Student: The target is Immunity protein 50 from Actinopolymorpha: MDESAVLFEGCRPWTEPGASAYEPELLDGRMLHFHEMDLQRIEIEPEQRRLTLWLRWHPDWLPEEIRDSPVARIEPHGARVVDWQEEPVEDLPPGVGREVCGVDFYPPNLLHFQSFNVAFTARVRRVSLAVLPTER

The starting design is a 66-residue minibinder: GASGYNPLRFDYSEPGPTEAEIQERVREVRDFARDELKSTDFVVSTFRLPTGGLSVNLAYKPPPNQ

The two are predicted to dock like this:
């Protein structure tokens, strides 16, 4: 009964006034801007109720203060995908389908993610955010 | 690559946009890309939002500056 709040690790909780899932604040005060990034892959681990979104900055927009960590990882836990949409856009230029177009948190527990050609909504219990020097 | 873009968001009454309303928004965004941005190379995608609204995304190349 006492598990109503989603937990956020690695960033300022997206439920706080003025917080943004699309422009999140890391614990050290650095701001990320997901619109500067491409989706590299989505890993789905249903038995663990875990999703992992691997994102990478566009080379032209990589901030100097984070240049040694060009990868971002969003890792929802206790996650259940409740909606999945794909846009079959013909003849996409290389890379266009992967551009991040939205990361939104709808209280109490819905995470919404969009790239140009894929969107999903998941019900989540915990969200971890990290920046990393490389994937995997 | 394509030039930068912010998603456009549109609100709709329940149960959300009809297919015809979605296609009208797509046409408006395509017309904008052609007429205002002067692009000959663009793509549009749409997604229904959990709120019942619509997100419309545009990626485009500006015209050659020749």
């Amino acid at each position: 009964m006492d598990e109503s709040a989603v937990l956020f690790e690695g960033c300022r909780p997206w439920t706080e006034p003025g917080a943004s899932a699309y422009e999140p604040e890391l614990l050290d005060g650095r701001m990320l801007h997901f619109h500067e990034m491409d989706l590299q892959r989505i890993e789905i681990e249903p038995e663990q109720r875990r999703l992992t979104l691997w994102l990478r900055w566009h080379p032209d927009w990589l901030p100097e203060e984070i240049r040694d960590s060009p990868v971002a990882r969003i890792e929802p836990h206790g996650a259940r995908v409740v909606d999945w949409q794909e846009e079959p856009v013909e003849d996409l230029p290389p890379g266009v389908g992967r551009e991040v177009c939205g990361v939104d948190f709808y209280p109490p527990n819905l995470l919404h993610f969009q790239s140009f050609n894929v969107a999903f909504t998941a019900r989540v219990r915990r969200v971890s955010l990290a920046v990393l020097p490389t994937e995997r | 690559g394509a030039s930068g873009y912010n998603p456009l968001r549109f609100d709709y009454s329940e149960p959300g946009p009809t297919e015809a309303e979605i296609q009208e928004r797509v046409r408006e965004v395509r017309d904008f890309a052609r007429d205002e941005l002067k692009s000959t190379d663009f793509v549009v995608s749409t997604f229904r939002l959990p709120t019942g609204g619509l997100s419309v995304n545009l990626a485009y190349k500006p015209p050659p500056n020749q």

Where do they meet?

Tutor: Binder strands lie against a mostly β-stranded surface that includes target C101, D104, Q114 and F116, while a binder loop reaches target Y106, H112 and T121. All structures and binding effects here are computed from modelled interfaces, not measured.

Student: What does P7V/R9L/S55L/N57H do in the first trial?

Tutor: It is predicted to be strongly deleterious. In the parent, binder P7 touches target C101, R9 forms a salt bridge with target D104, and S55 and N57 hydrogen-bond to target Q114. The variant has no reliable placement. Leucine side chains cannot supply those polar bonds, which may explain the loss.

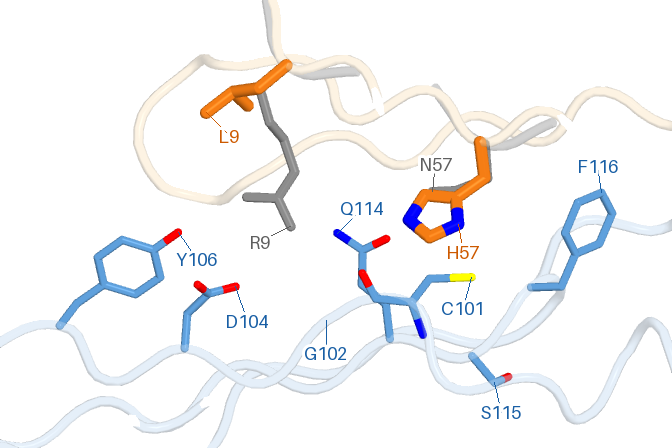
N57H and R9L overlaid on the parent's pose near target C101, D104 and Q114, with old side chains gray, new ones orange and target residues blue. Throughout, dashed lines are the polar contacts of just the one model drawn; the text counts only contacts that most of the models share.

Student: What about F47Y/A59I?

Tutor: Predicted affinity falls. Binder F47, on the second strand, lies against target Q85, Q114, F116, V118 and A119. Tyrosine stays there and adds hydrogen bonds to the target backbone from S115 to V118. Binder I59 gains target V96, while binder P7 loses target C101. Burying a hydroxyl may be costly, but the contacts do not clearly explain the decline.

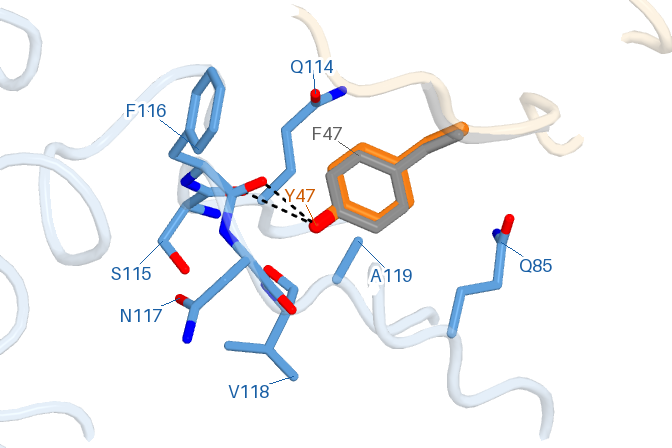
F47Y among target Q85, F116, N117 and V118.

Student: And R48Q/N57Y?

Tutor: It comes out behind in the prediction. Binder position 48 keeps its backbone hydrogen bond to target Q85. On the third strand, Y57 still meets target C101 and F116 but lacks asparagine's bond to target Q114. That loss may outweigh new bonds from the binder's N-terminus to target E99.

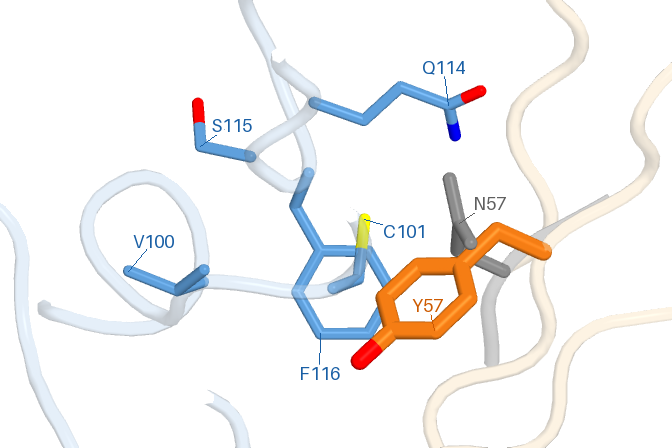
N57Y beside target C101, Q114 and F116.

Student: How does F47S/P50T fare?

Tutor: The modelled interface deteriorates sharply, leaving no dependable pose. Serine cannot fill the space of the binder's F47 ring, and threonine replaces the rigid loop proline that rests on target Y106, H112 and T121. Either mutation could be responsible.

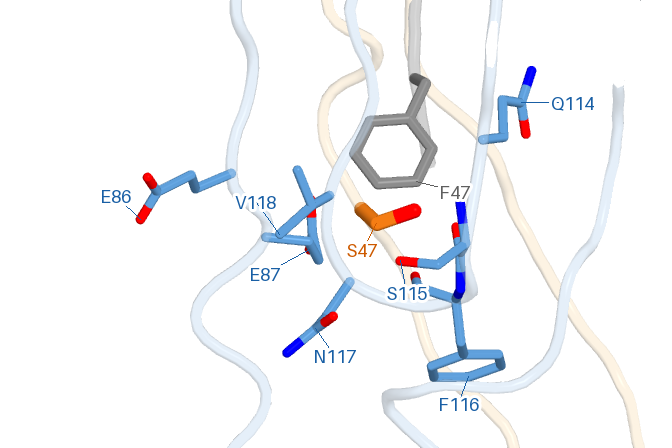
F47S overlaid on the parent's pose near target Q114, F116 and V118.

Student: What happens with A2H/R9S/V43N/P50T?

Tutor: It is predicted to weaken binding greatly, and its placement is uncertain. Binder A2 only grazes the target in the parent, so the others are likelier causes. R9S removes the charge facing target D104, V43N puts a polar amide by hydrophobic target L92 and F116, and the loop again loses its proline.

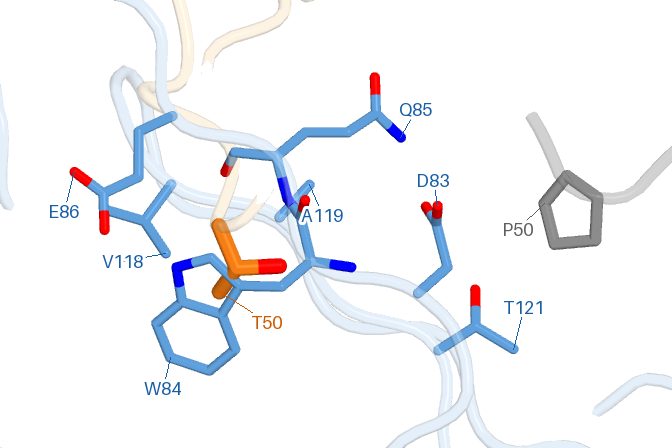
P50T overlaid on the parent's pose, with target Q85, A119 and T121.

Student: And A2P/P7I/V43A/S45I?

Tutor: Predicted affinity rises greatly, and this becomes the parent. Binder P2 now meets target D38 and H58, and neighbouring S3 hydrogen-bonds to target E99. I7 trades proline's contact with target C101 for target E99 and F116. The smaller A43 keeps target F116 but releases target L92, which I45 picks up while giving up serine's bond to the target F116 backbone. Better hydrophobic packing around that ring is a plausible reason, though no single mutation can take the credit.

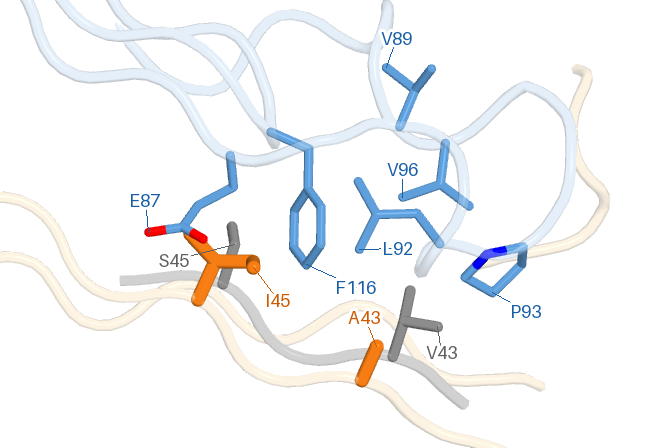
S45I and V43A near target E87, L92 and F116.

Student: What does S3H/S55Y do to this parent?

Tutor: It falls far behind in the prediction, with no trustworthy pose. Both binder serines make hydrogen bonds in the parent, S3 to target E99 and S55 to target Q114. Bulky rings may be unable to reproduce those short-range interactions.

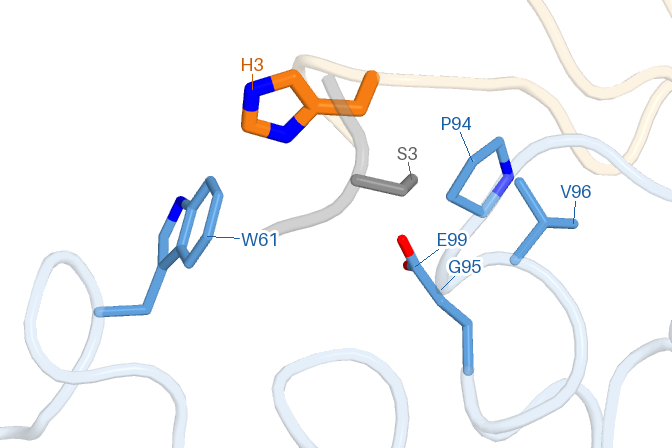
S3H overlaid on the parent's pose near target G95, V96 and E99.

Student: How about G1N/P50H?

Tutor: The pair is predicted to be highly deleterious, and the binder cannot be placed with confidence. Its G1 only brushes target W61 and E99 in the parent, so I suspect the loss of proline's compact fit against target Y106, H112 and T121.

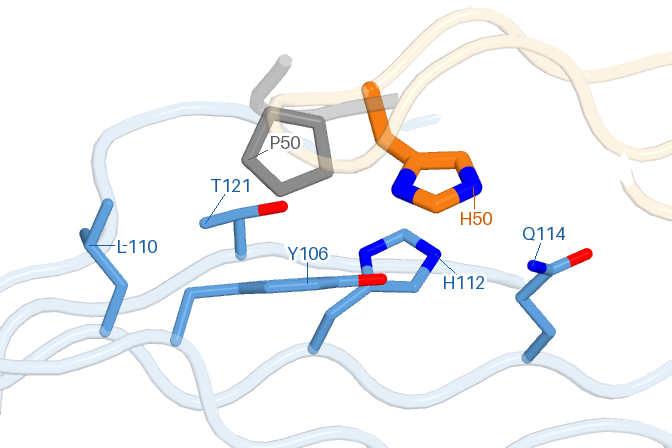
P50H beside target Y106, H112 and T121.

Student: And F47L/A59I?

Tutor: Predicted affinity drops steeply, and no convincing pose emerges. Leucine keeps binder position 47 hydrophobic but lacks the broad, flat ring that lies along target F116 to A119. Isoleucine may also crowd the spot where binder A59 already touches target V96 and F116. Their effects cannot be separated.

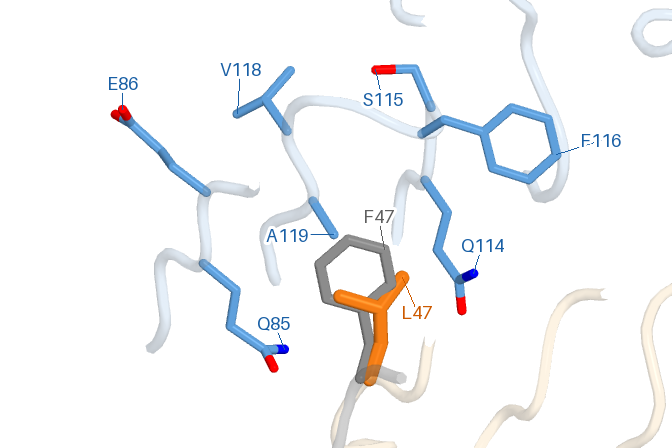
F47L among target Q85, F116, V118 and A119.

Student: What comes of S55N/N57K?

Tutor: Binding is predicted to weaken substantially. Binder N55 only skims target Q114, where serine makes a hydrogen bond. K57 keeps a bond to Q114 and adds contact with target C101, but binder F47 loses target N117, and R48 loses its salt bridge to target D83. The longer side chains may disturb how the strands sit.

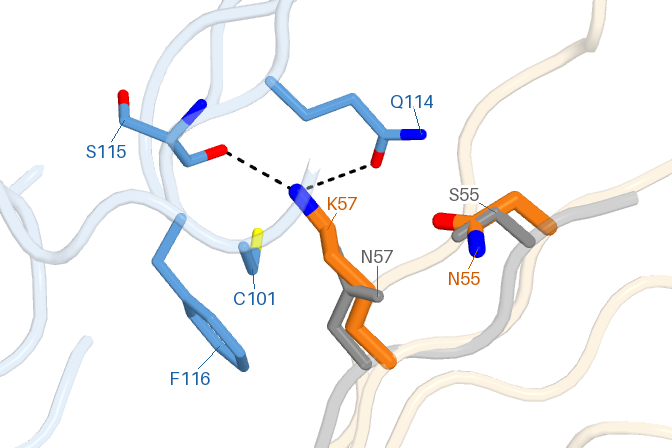
N57K and S55N near target C101, Q114 and F116.

Student: What about R9D/L49V/P50F/A59K?

Tutor: The modelled interface deteriorates severely, with no settled arrangement. R9D would put a negative charge opposite target D104, and A59K a positive one against hydrophobic target V96 and F116. L49V and P50F both reshape the packing on target H112. Any of these could hurt.

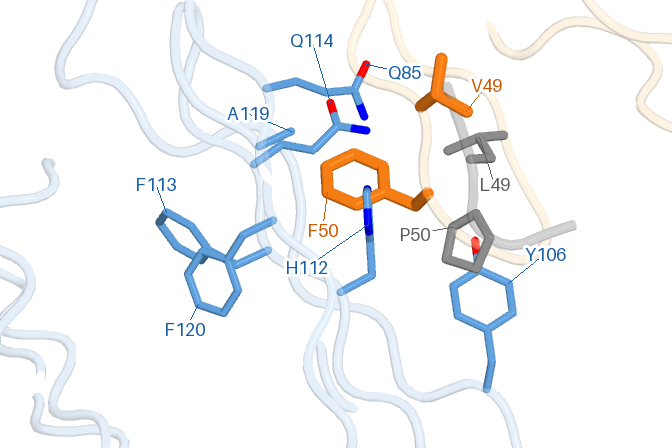
L49V and P50F overlaid on the parent's pose near target Y106 and H112.

Student: And S3E/N57F?

Tutor: This trial comes out far behind in the prediction, its pose unresolved. Glutamate would bring like charge to target E99, the partner of binder S3. Phenylalanine might pack against target F116, but it cannot replace the hydrogen bond from binder N57 to target Q114.

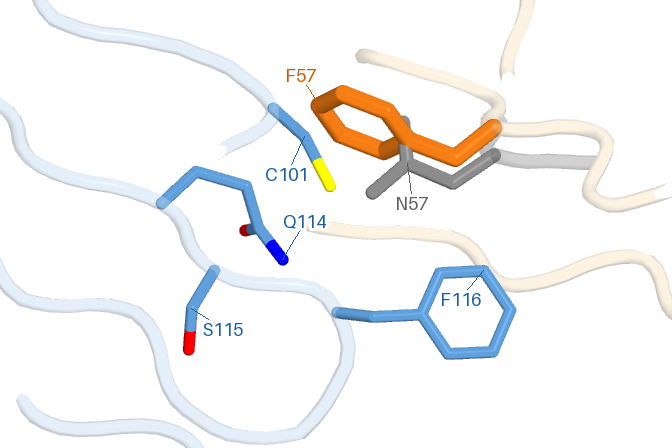
N57F beside target C101, Q114 and F116.

Student: How does P2L/I7V/R9W/N57V do?

Tutor: It is predicted to be very deleterious and yields no reliable complex. Tryptophan cannot form binder R9's salt bridge to target D104, nor valine N57's bond to target Q114. These are plausible causes, although P2L and I7V also alter residues that touch target H58 and F116, respectively.

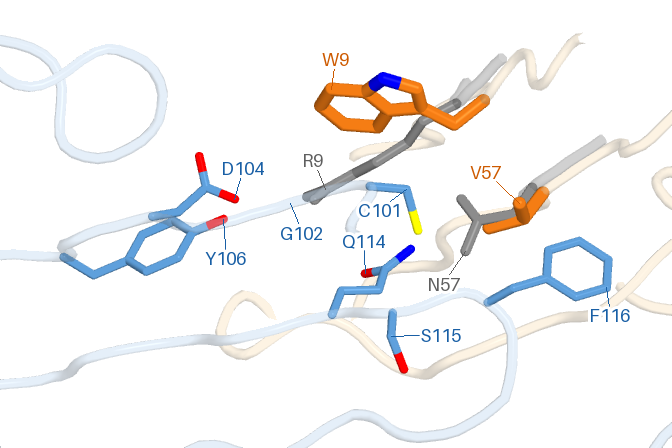
R9W and N57V near target D104, Q114 and F116.

Student: What does R48M/P50L do?

Tutor: Predicted affinity falls sharply. Binder M48 retains the backbone bond to target Q85 but loses the salt bridge to target D83. L50 touches target D83 and T121, leaving target Y106 and H112, and binder L49 also comes off H112. The loop appears to slip from its aromatic patch.

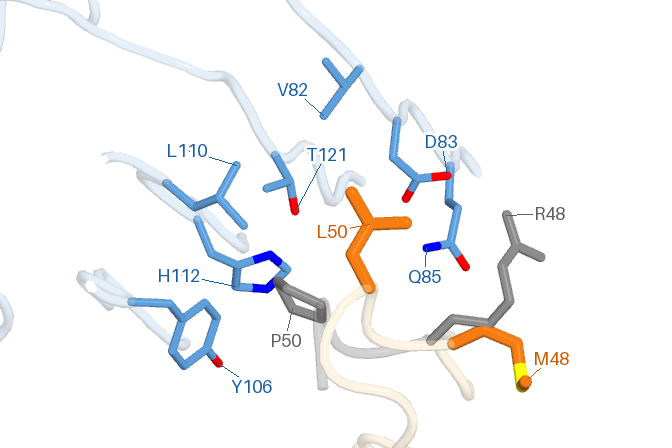
P50L and R48M with target D83, Q85, Y106 and H112.

Student: And I45Y/R48N/T51K/S55Q?

Tutor: It is predicted to weaken binding. Binder Y45 leaves target L92 for P88 and V89, bonding to the P88 backbone. K51 adds target L110, and Q55 bonds to target H112 as well as Q114. However, N48 loses the salt bridge to target D83, and binder R9 loses target C101 and Q114. The new contacts apparently do not repay the losses.

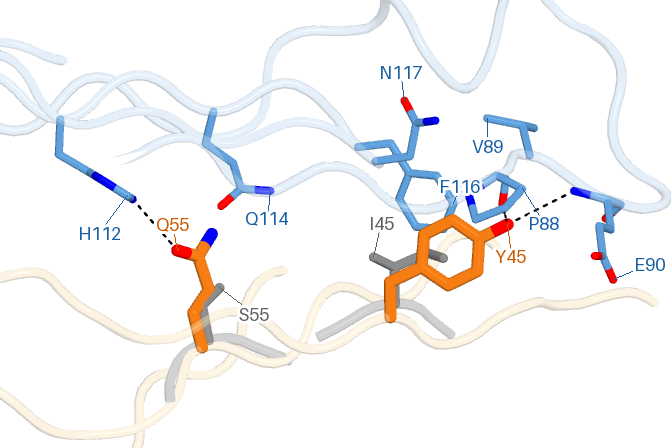
I45Y and S55Q near target P88, V89, H112 and Q114.

Student: What about N6D/R30E?

Tutor: It is predicted to be beneficial, and both mutations pass into the parent. Neither original binder residue has a steady target contact. E30, on the helix, still has none, and D6 sits near the like charge of target E36, so their own contacts do not explain the gain. The first strand may settle differently: binder Y5 gains target L92, and I7 gains target C101 and a backbone bond to target E36. Meanwhile, binder S3 loses target G95 and I45 loses target L92.

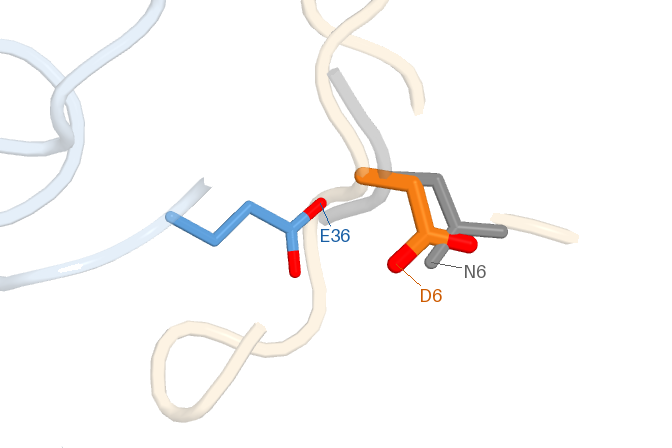
N6D beside target E36.

Student: And Y5F/D6N/I7V/I45E?

Tutor: The modelled interface deteriorates. Binder F5 keeps tyrosine's contacts with target L92, P93 and V96, and N6 removes the like charge near target E36. But V7 loses target F116 and the backbone bonds to target H35 and E36, while E45 puts an acid beside target E87. Losing the isoleucines seems the likeliest cause.

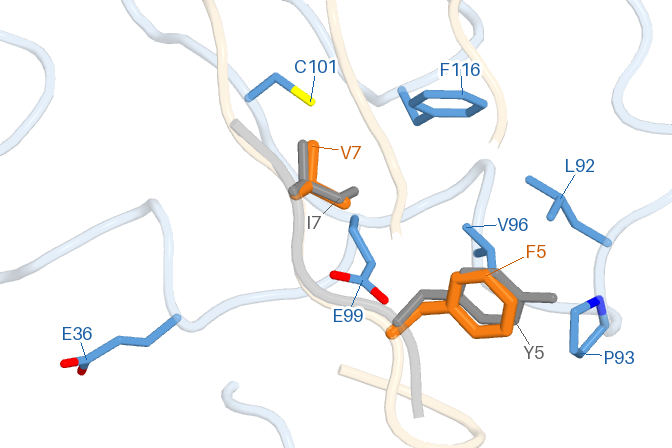
I7V and Y5F with target E36, L92, V96 and F116.

Student: Which design is best overall?

Tutor: The one carrying A2P/N6D/P7I/R30E/V43A/S45I, which comes out far ahead of the start in the prediction and has a confidently modelled interface: GPSGYDILRFDYSEPGPTEAEIQERVREVEDFARDELKSTDFAVITFRLPTGGLSVNLAYKPPPNQ

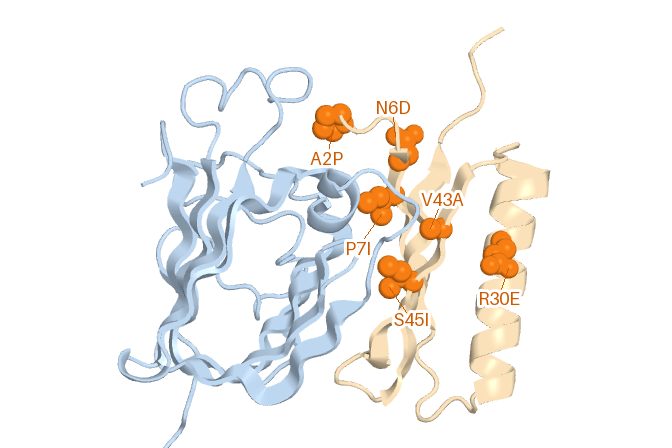
The final complex, with the target pale blue, the binder pale orange and side chains that differ from the start as orange spheres.

Student: So what does this target want from a binder?

Tutor: The predictions favor hydrophobic packing around target F116, from isoleucines at binder positions 7 and 45, phenylalanine at 47 and a small alanine at 59. Beside that patch they favor specific polar partners: binder R9 for target D104, short S55 and N57 for target Q114, and S3 for target E99. Binder L49 and P50 cover target H112, with the proline also on target Y106, while the backbone of R48 bonds to target Q85.

They disfavor replacing binder F47 or P50, removing the positive charge at 9, enlarging 55 or 57, and putting acids at 3 or 45, although D6 shows that a nearby like charge can be tolerated. Every trial combines mutations, so each single-position preference remains an inference.